# Tuning an antibody against a DUF2116 zinc-ribbon protein

A lone histidine sits on a strand in the binding site of this DUF2116 family Zn-ribbon domain-containing protein, among charged and hydrophobic neighbours. The binder is an antibody Fv. All structures and binding effects here are inferred by computation, not observed.

Target sequence: MEQLNCKNCNEPLSGRVDKRFCDDHCRNAYHNDSRRARSAQKRTVQVHLSRNYRILSALRARGVREVHEEYLRGQGFDDRFCTERSQENTTIVFDLMLERRDNFSFRLLGRQN

Starting antibody: VH: QVQLQQSGAELVRPGTSVKISCKASGYTFTKYNMGWVKQRPGHGLEWIGDIDPKNGETNYNEKFKGKATLTADTSSSTAYMQLSSLTSEDSAVYFCATLGLGENYWGQGTTLTVSS VL: DIQMTQSSSSFSVSLGDRTTITCKASEDILVFIAWFQQKPGNAPRLLISGVSSLHTGVPSRFSGSGSGKDYTLSITSLQTEDVATYYCQQLLSNPLTFGGGTKLEIK

Folding the sequences together gives this model.
Amino acid sequence: MEQLNCKNCNEPLSGRVDKRFCDDHCRNAYHNDSRRARSAQKRTVQVHLSRNYRILSALRARGVREVHEEYLRGQGFDDRFCTERSQENTTIVFDLMLERRDNFSFRLLGRQN
Amino acid sequence: QVQLQQSGAELVRPGTSVKISCKASGYTFTKYNMGWVKQRPGHGLEWIGDIDPKNGETNYNEKFKGKATLTADTSSSTAYMQLSSLTSEDSAVYFCATLGLGENYWGQGTTLTVSS
Amino acid sequence: DIQMTQSSSSFSVSLGDRTTITCKASEDILVFIAWFQQKPGNAPRLLISGVSSLHTGVPSRFSGSGSGKDYTLSITSLQTEDVATYYCQQLLSNPLTFGGGTKLEIK
């Protein structure tokens, strides 16, 4: 029948038909790599959220009321990363809101709570 | 078809007040702040201020505080600018326009002549 | 207040030529700019919002560029209907100041 290989090192396995790893070392390495990958994905989202918030916070602090899409793009704002999406045209990052007004512009608002 | 229709030309004496209207049609009046711009020959365009018609919040050029008062009536989709204590320096064409990073619509202009 | 300077008050240019109009801000305006065209007897018309975003219905011969304090409007093949005065406006902070205007004329 089929040759079973270790999920971590891909070496041929012998013994039980349900065996998946050479030993405890390979088992631990495989699970540690999976855990590390999930943590990296989480950190990536956190980096983008922090960048988005810094961009909007700086504009808010300057009293900016309307923001052009070119500025957001140039600063690296990525609207895929938000804490909430209220409607199709509104992106919320913590206590700040970007409400799309038209093709080029957004209204920058503070959240009322 | 978006239209900003301004009230007609005004000929007035110094020291009086005038109120210019700007009636909007063809778009949702509360979507954009309504701005006002002064144009005199040789002086180009000057931003006077704008108003959020939804809540009445205004932003003024400091130069025009005390001179201009901006209001809006959502029931009639009409913005107003009142100019007070008129002098010859106030003789100009005045435009209403939606505030300009996105969709941008302008009225036809209202000529004000202040003459003794 | 942020001043917007258009150093040339007028140009004479030939039909079909490329021309540029410059606008200098007294401080960094973070690309918060717009360009307007105004013909005699008419209201201004938005050409470009931001640095390079062409407004609906504006011919593709119009383009914009710039950053920081320095911005440029370009017309690559001047047509008779492009005879007008052109204004820049900064939209970063109140008062939302305009440049002094640049008038284009045909030779």

Numbering runs sequentially along each chain rather than following an antibody convention.

## 1. Heavy-chain Tyr32Lys

Would swapping the starting design for the heavy-chain Tyr32Lys variant improve our hit? Yes, an improvement is predicted. In CDR-H1, tyrosine's hydrogen bond to target Asp102 gives way to a salt bridge, suggesting that a positive charge suits this acidic partner. Target Arg65 also switches its salt bridge from heavy-chain Asp50 to heavy-chain Glu57. This variant becomes the current lead.

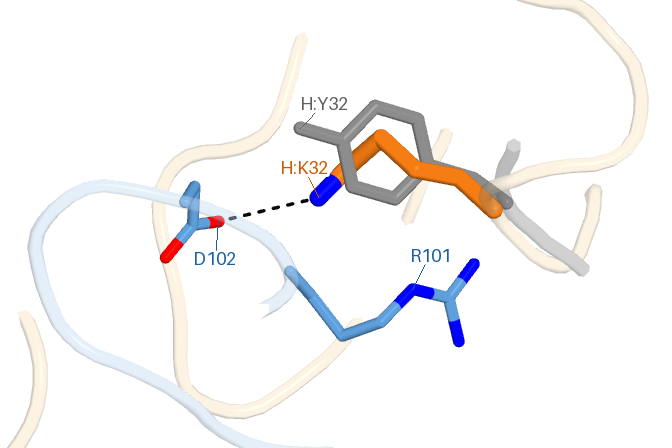
Heavy-chain Tyr32Lys beside target Arg101 and Asp102, with the old side chain gray, the new one orange and target residues blue. Dashes in these pictures mark polar contacts in a single prediction; the text follows the consensus of the predictions, so the two can differ.

## 2. Heavy-chain Leu101Phe and light-chain Leu54Pro

Should I prioritize heavy-chain Leu101Phe with light-chain Leu54Pro when choosing binders to make? Yes; predicted binding rises. In CDR-H3, phenylalanine keeps leucine's packing against target Glu66, Val67 and His68 and extends it to Phe104 and Ser105. Its backbone hydrogen bond moves from target Glu66 to Ser105.

Light-chain position 54, in CDR-L2, only grazes target Phe104 either way. The broader ring is the likelier contributor, though this pair cannot separate the two. Both substitutions are carried forward.

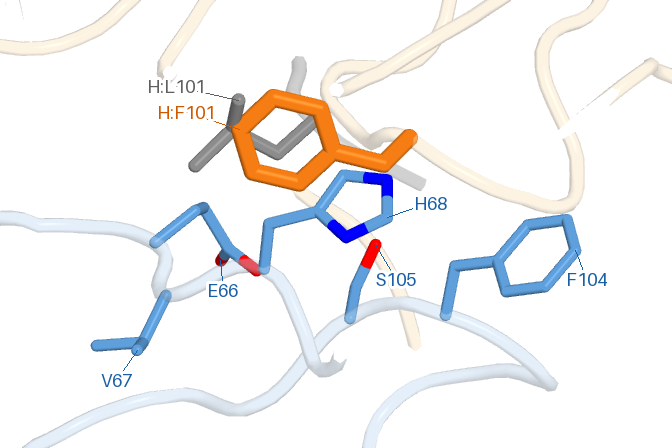
Heavy-chain Leu101Phe with target Glu66, Val67, His68, Phe104 and Ser105.

## 3. Light-chain Gly50Ala

Should light-chain Gly50Ala go into the affinity-maturation round? No; it is predicted to undermine binding. This CDR-L2 glycine makes a backbone hydrogen bond to target His68, whereas alanine merely rests against that residue. Heavy-chain Phe101 also loses its contact with target Phe104 and its bond to Ser105. Even a methyl group may disturb the close approach here.

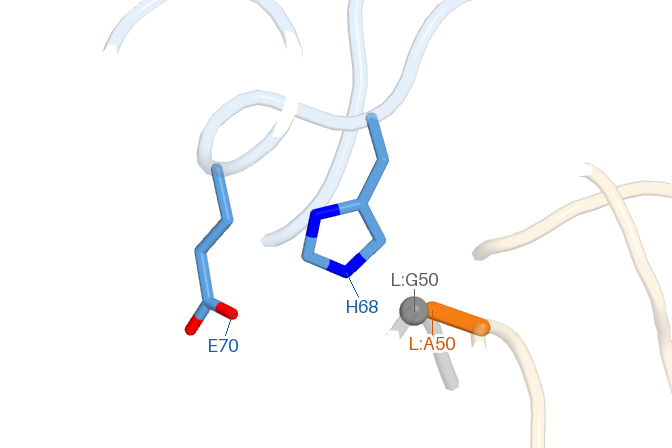
Light-chain Gly50Ala near target His68 and Glu70.

## 4. Heavy-chain Gly102Val

Would heavy-chain Gly102Val strengthen the antibody's grip? No, the modelled grip is far weaker. The CDR-H3 glycine hydrogen-bonds through its backbone to target Asp102. With valine, the complex cannot be placed reliably, so its contacts are unknown. A branched side chain may crowd the loop or forbid a shape that glycine allows.

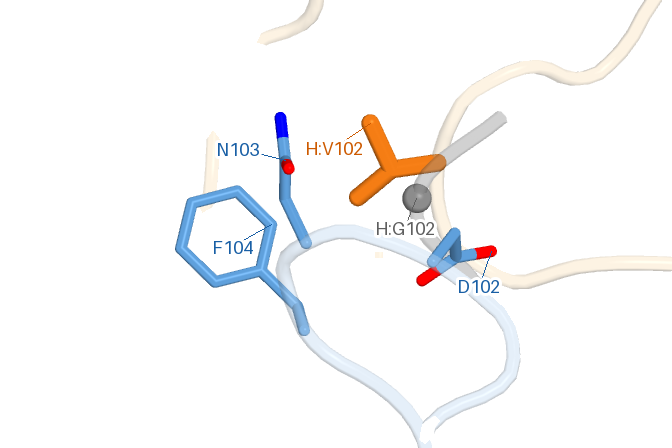
Heavy-chain Gly102Val with target Asp102, Asn103 and Phe104.

## 5. Light-chain Ser49Tyr

Does the light-chain Ser49Tyr variant bind more tightly than the current lead? No; computed binding is much weaker. This framework serine hydrogen-bonds to target His68 through both backbone and side chain. Tyrosine replaces those bonds with packing, and CDR-H3 loses backbone bonds to target Asp102 and Ser105. The ring probably cannot reproduce serine's short polar reach.

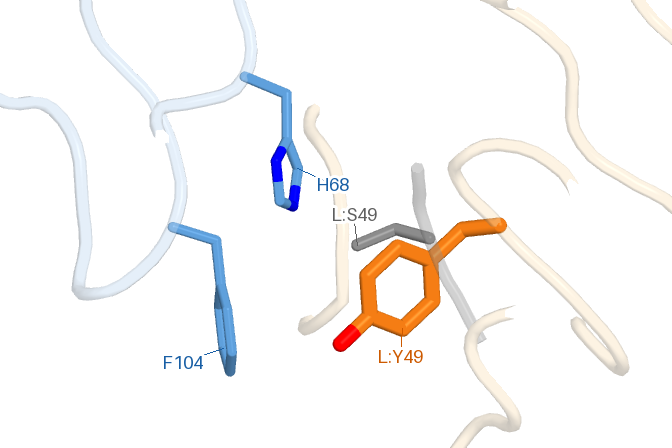
Light-chain Ser49Tyr beside target His68 and Phe104.

## 6. Light-chain Ser53Asp

How would binding shift with light-chain Ser53Asp? It is expected to weaken sharply. The CDR-L2 serine hydrogen-bonds to target Glu70 and lies against target Phe104, while aspartate holds no lasting contact with the target. Repulsion between its carboxylate and the glutamate's is a plausible cause.

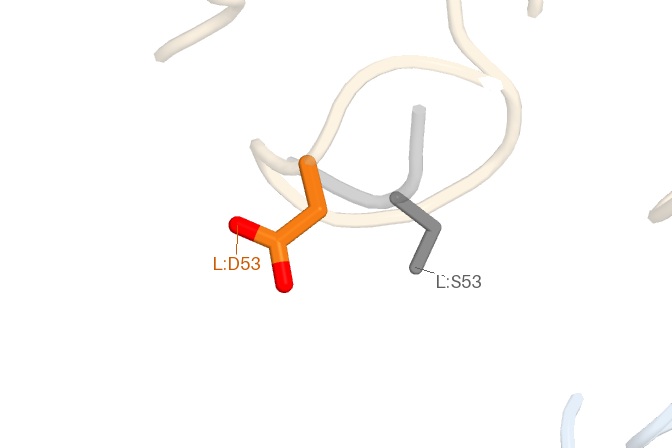
Light-chain Ser53Asp, with the old binder overlaid on the new pose and no target residue near enough to draw.

## 7. Heavy-chain Gly100Val and light-chain Ser49Arg

Would adopting heavy-chain Gly100Val with light-chain Ser49Arg improve our hit? No, the prediction is a major setback. In the current lead, the CDR-H3 glycine brushes target Asp102 and Ser105, and the serine bonds to target His68. The variant yields no trustworthy binding arrangement. Both substitutions add bulk where room may be scarce, but neither can be blamed alone.

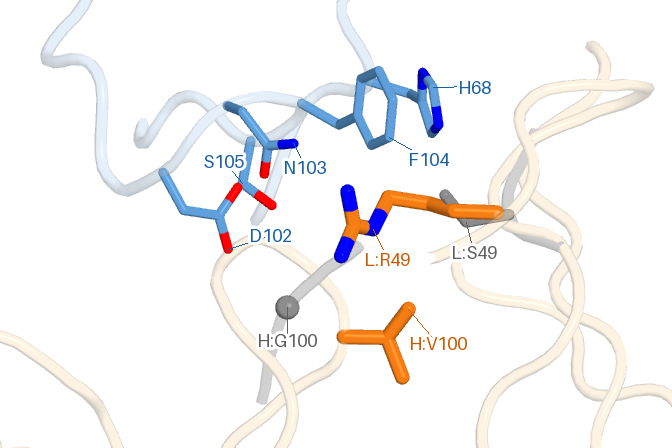
Light-chain Ser49Arg and heavy-chain Gly100Val overlaid on the earlier pose, with target His68, Asp102, Phe104 and Ser105.

## 8. Heavy-chain Asn59Leu and light-chain Phe32Ile

Does heavy-chain Asn59Leu with light-chain Phe32Ile deserve priority? No; predicted binding falls steeply. In CDR-H2, leucine leans on target Arg65 as asparagine does. In CDR-L1, however, phenylalanine nestles against target Val64, Val67 and Tyr71, while isoleucine only skims Val64 and Glu66. Light-chain Asn94 also loses its hydrogen bond to target Arg65. Lost aromatic packing is the likeliest explanation, although neither substitution is tested separately.

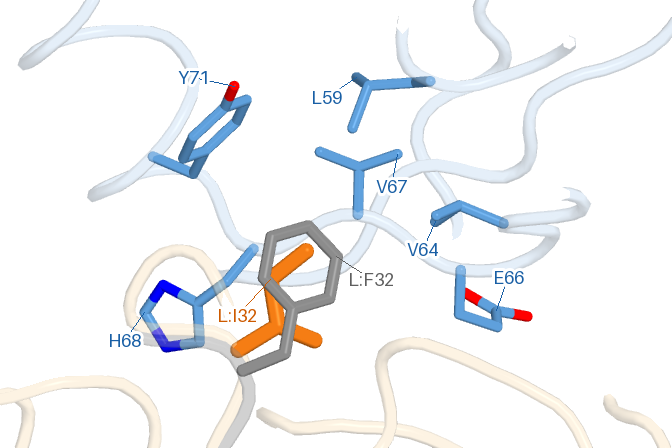
Light-chain Phe32Ile among target Leu59, Val64, Glu66, Val67, His68 and Tyr71.

## 9. Light-chain Leu96Asp

Does light-chain Leu96Asp belong in the affinity-maturation round? It is optional; modelled binding seems unaffected. This CDR-L3 leucine hardly reaches target Arg65, and aspartate forms no stable contact despite its complementary charge. Heavy-chain Phe101 gives up target Phe104 and Ser105 for a bond to Glu66, while light-chain His55 picks up target Phe104, perhaps compensating. The current lead stays.

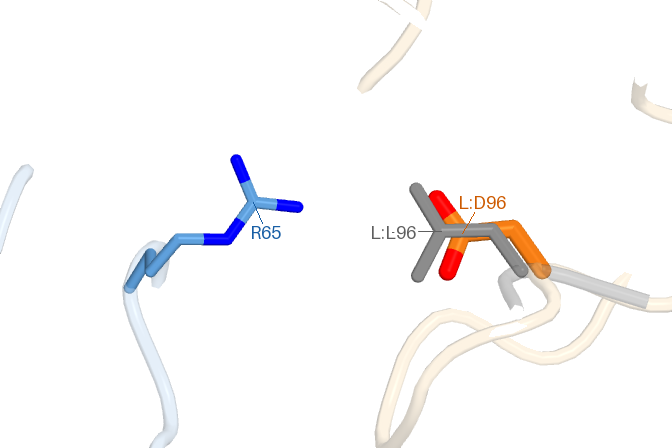
Light-chain Leu96Asp near target Arg65.

## 10. Heavy-chain Asp50Tyr

Would heavy-chain Asp50Tyr tighten the hold on the target? No, it is predicted to loosen it greatly. The CDR-H2 aspartate forms a salt bridge with target Arg65, which neutral tyrosine cannot make. No dependable structure emerges for the variant, so lost charge and added bulk both remain possible causes.

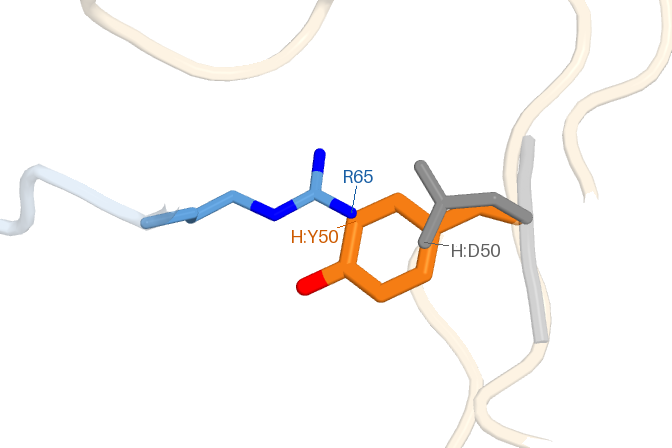
Heavy-chain Asp50Tyr overlaid on the earlier pose, beside target Arg65.

## 11. Heavy-chain Phe101Leu

Does the heavy-chain Phe101Leu variant bind more tightly than the current lead? No; predicted binding is weaker. Leucine still meets target Glu66, Val67 and His68 but no longer reaches Phe104 or Ser105. Backbone bonds from heavy-chain Gly102 to target Asp102 and from light-chain Gly50 to target His68 also disappear. Because light-chain Pro54 remains, this reversal isolates a benefit from phenylalanine.

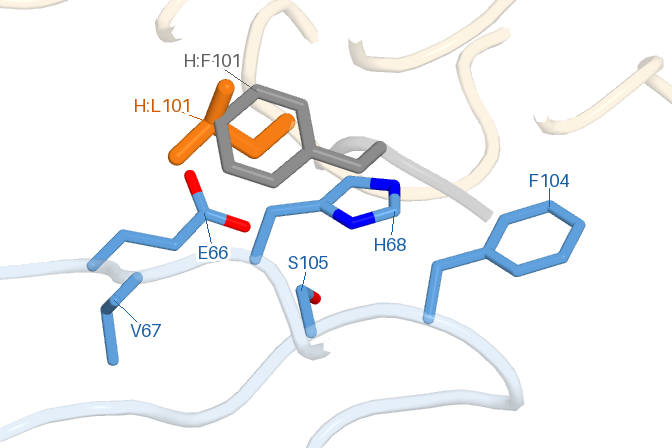
Heavy-chain Phe101Leu with target Glu66, Val67, His68, Phe104 and Ser105.

## 12. Light-chain Leu30Asp

How would binding respond to light-chain Leu30Asp? It is expected to weaken. The CDR-L1 leucine lies against target Arg62 and Tyr71; aspartate keeps the tyrosine contact and forms a salt bridge with the arginine. Elsewhere, CDR-H3 loses backbone bonds to target Asp102 and Ser105, and heavy-chain Lys32 approaches the like-charged target Arg101. These changes, plus the cost of stripping water from a carboxylate, may outweigh the new bridge.

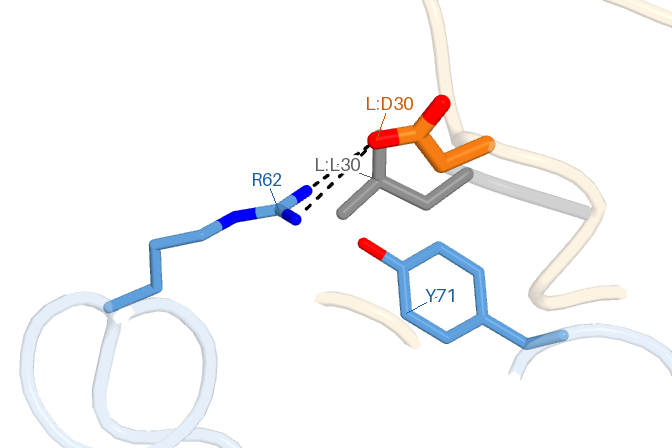
Light-chain Leu30Asp beside target Arg62 and Tyr71.

## 13. Heavy-chain Phe101Leu and light-chain Ser52Glu

Would trading the current lead for heavy-chain Phe101Leu with light-chain Ser52Glu improve our hit? No, a large setback is predicted. Leucine again gives up target Phe104 and Ser105. In CDR-L2, glutamate keeps serine's backbone bond to target Glu70 but brings a negative charge close to it. The pair fares worse than the leucine substitution alone, suggesting an added penalty from repulsion.

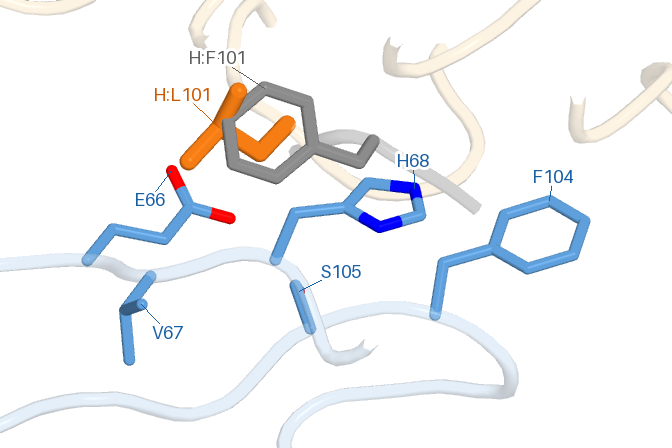
Heavy-chain Phe101Leu in this variant, with target Glu66, Val67, His68, Phe104 and Ser105.

## 14. Light-chain Leu92Ala

Should I prioritize light-chain Leu92Ala? Yes; computed binding rises. The CDR-L3 leucine makes only glancing contact with target Arg62, Gly63 and Val64, and alanine just brushes the latter two. The gains lie elsewhere: light-chain Asp28 adds a backbone bond to target Arg62, and light-chain Phe32 reaches target Leu59 and His68.

Trimming the side chain may let CDR-L1 settle closer, although heavy-chain Phe101 loses target Phe104 and heavy-chain Glu103 loses its backbone bond to target Asp102. This variant becomes the current lead.

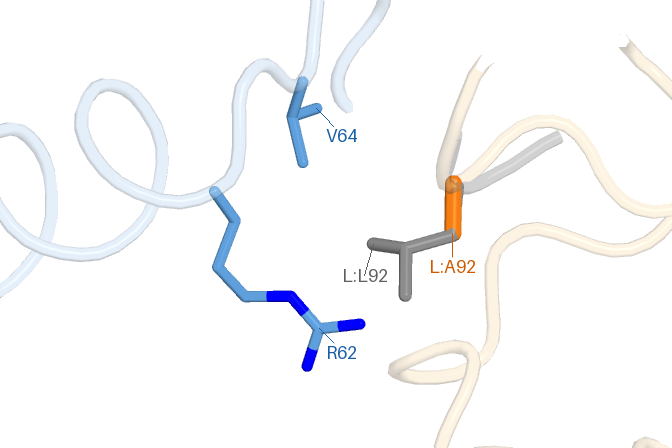
Light-chain Leu92Ala near target Arg62 and Val64.

## 15. Heavy-chain Glu103Lys

Should heavy-chain Glu103Lys enter the affinity-maturation round? No; it seems to lower predicted affinity. The CDR-H3 glutamate rests against target Asp102. Lysine does too and adds a backbone hydrogen bond, but forms no salt bridge. The contacts do not explain the decline.

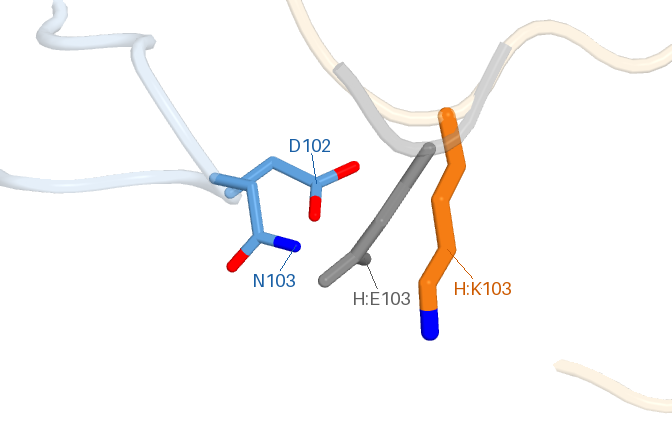
Heavy-chain Glu103Lys beside target Asp102 and Asn103.

## 16. Light-chain Ser49Asn

Would light-chain Ser49Asn strengthen the grip? No, the modelled grip weakens greatly. Asparagine loses serine's hydrogen bonds to target His68 and scarcely meets it, while heavy-chain contacts with target Arg65, Glu66 and Ser105 shift or vanish. Since tyrosine also fares poorly, this position appears to need serine's small size as well as its polarity.

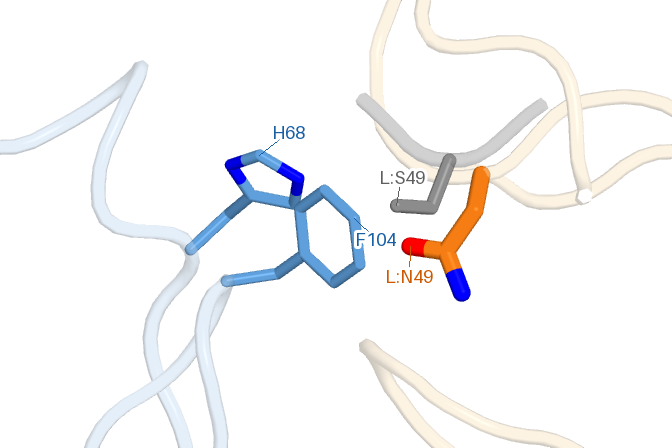
Light-chain Ser49Asn near target His68 and Phe104.

## 17. Heavy-chain Phe101Asp

Does the heavy-chain Phe101Asp variant bind more tightly than the current lead? No; computed binding is far weaker. Aspartate touches and hydrogen-bonds to target Ser105 but abandons phenylalanine's packing on Glu66, Val67 and His68. Light-chain Gly50 also loses its bond to target His68. A short, charged side chain probably covers this surface even less well than leucine.

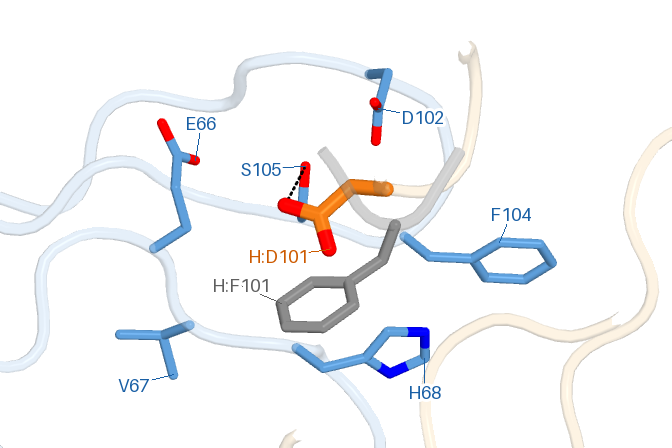
Heavy-chain Phe101Asp among target Glu66, Val67, His68, Asp102, Phe104 and Ser105.

## The resulting design

The best design overall is variant 14, carrying heavy-chain Tyr32Lys and Leu101Phe with light-chain Leu54Pro and Leu92Ala. It is predicted to bind far better than the starting antibody, though the proline's own contribution is unknown.

Final sequence: VH: QVQLQQSGAELVRPGTSVKISCKASGYTFTKKNMGWVKQRPGHGLEWIGDIDPKNGETNYNEKFKGKATLTADTSSSTAYMQLSSLTSEDSAVYFCATLGFGENYWGQGTTLTVSS VL: DIQMTQSSSSFSVSLGDRTTITCKASEDILVFIAWFQQKPGNAPRLLISGVSSPHTGVPSRFSGSGSGKDYTLSITSLQTEDVATYYCQQLASNPLTFGGGTKLEIK

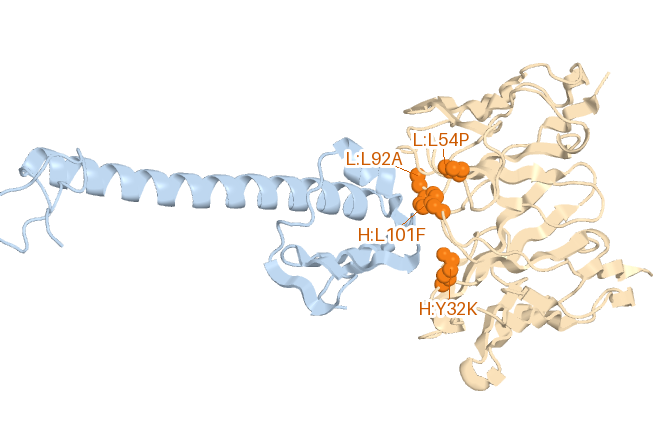
The final complex, with the target pale blue, the antibody pale orange and the substituted side chains as orange spheres.

## What does this target want from a binder?

The predictions favor aromatic packing around target Val67 and His68, supplied by heavy-chain Phe101 and probably light-chain Phe32. Alongside, they favor small residues that hydrogen-bond to target His68 and Glu70: light-chain Ser49, Gly50, Ser52 and Ser53. Charge is favored in particular pairs, heavy-chain Lys32 with target Asp102 and heavy-chain Asp50 with target Arg65. Near target Arg62, leucine is preferred to aspartate at light-chain position 30, and alanine to leucine at light-chain position 92.

The predictions argue against extra bulk at light-chain positions 49 and 50 or heavy-chain position 102, and against acidic side chains near target Glu70. An opposite charge nearby is not enough to justify a substitution: aspartate at light-chain position 30 or 96 and lysine at heavy-chain position 103 bring no predicted gain.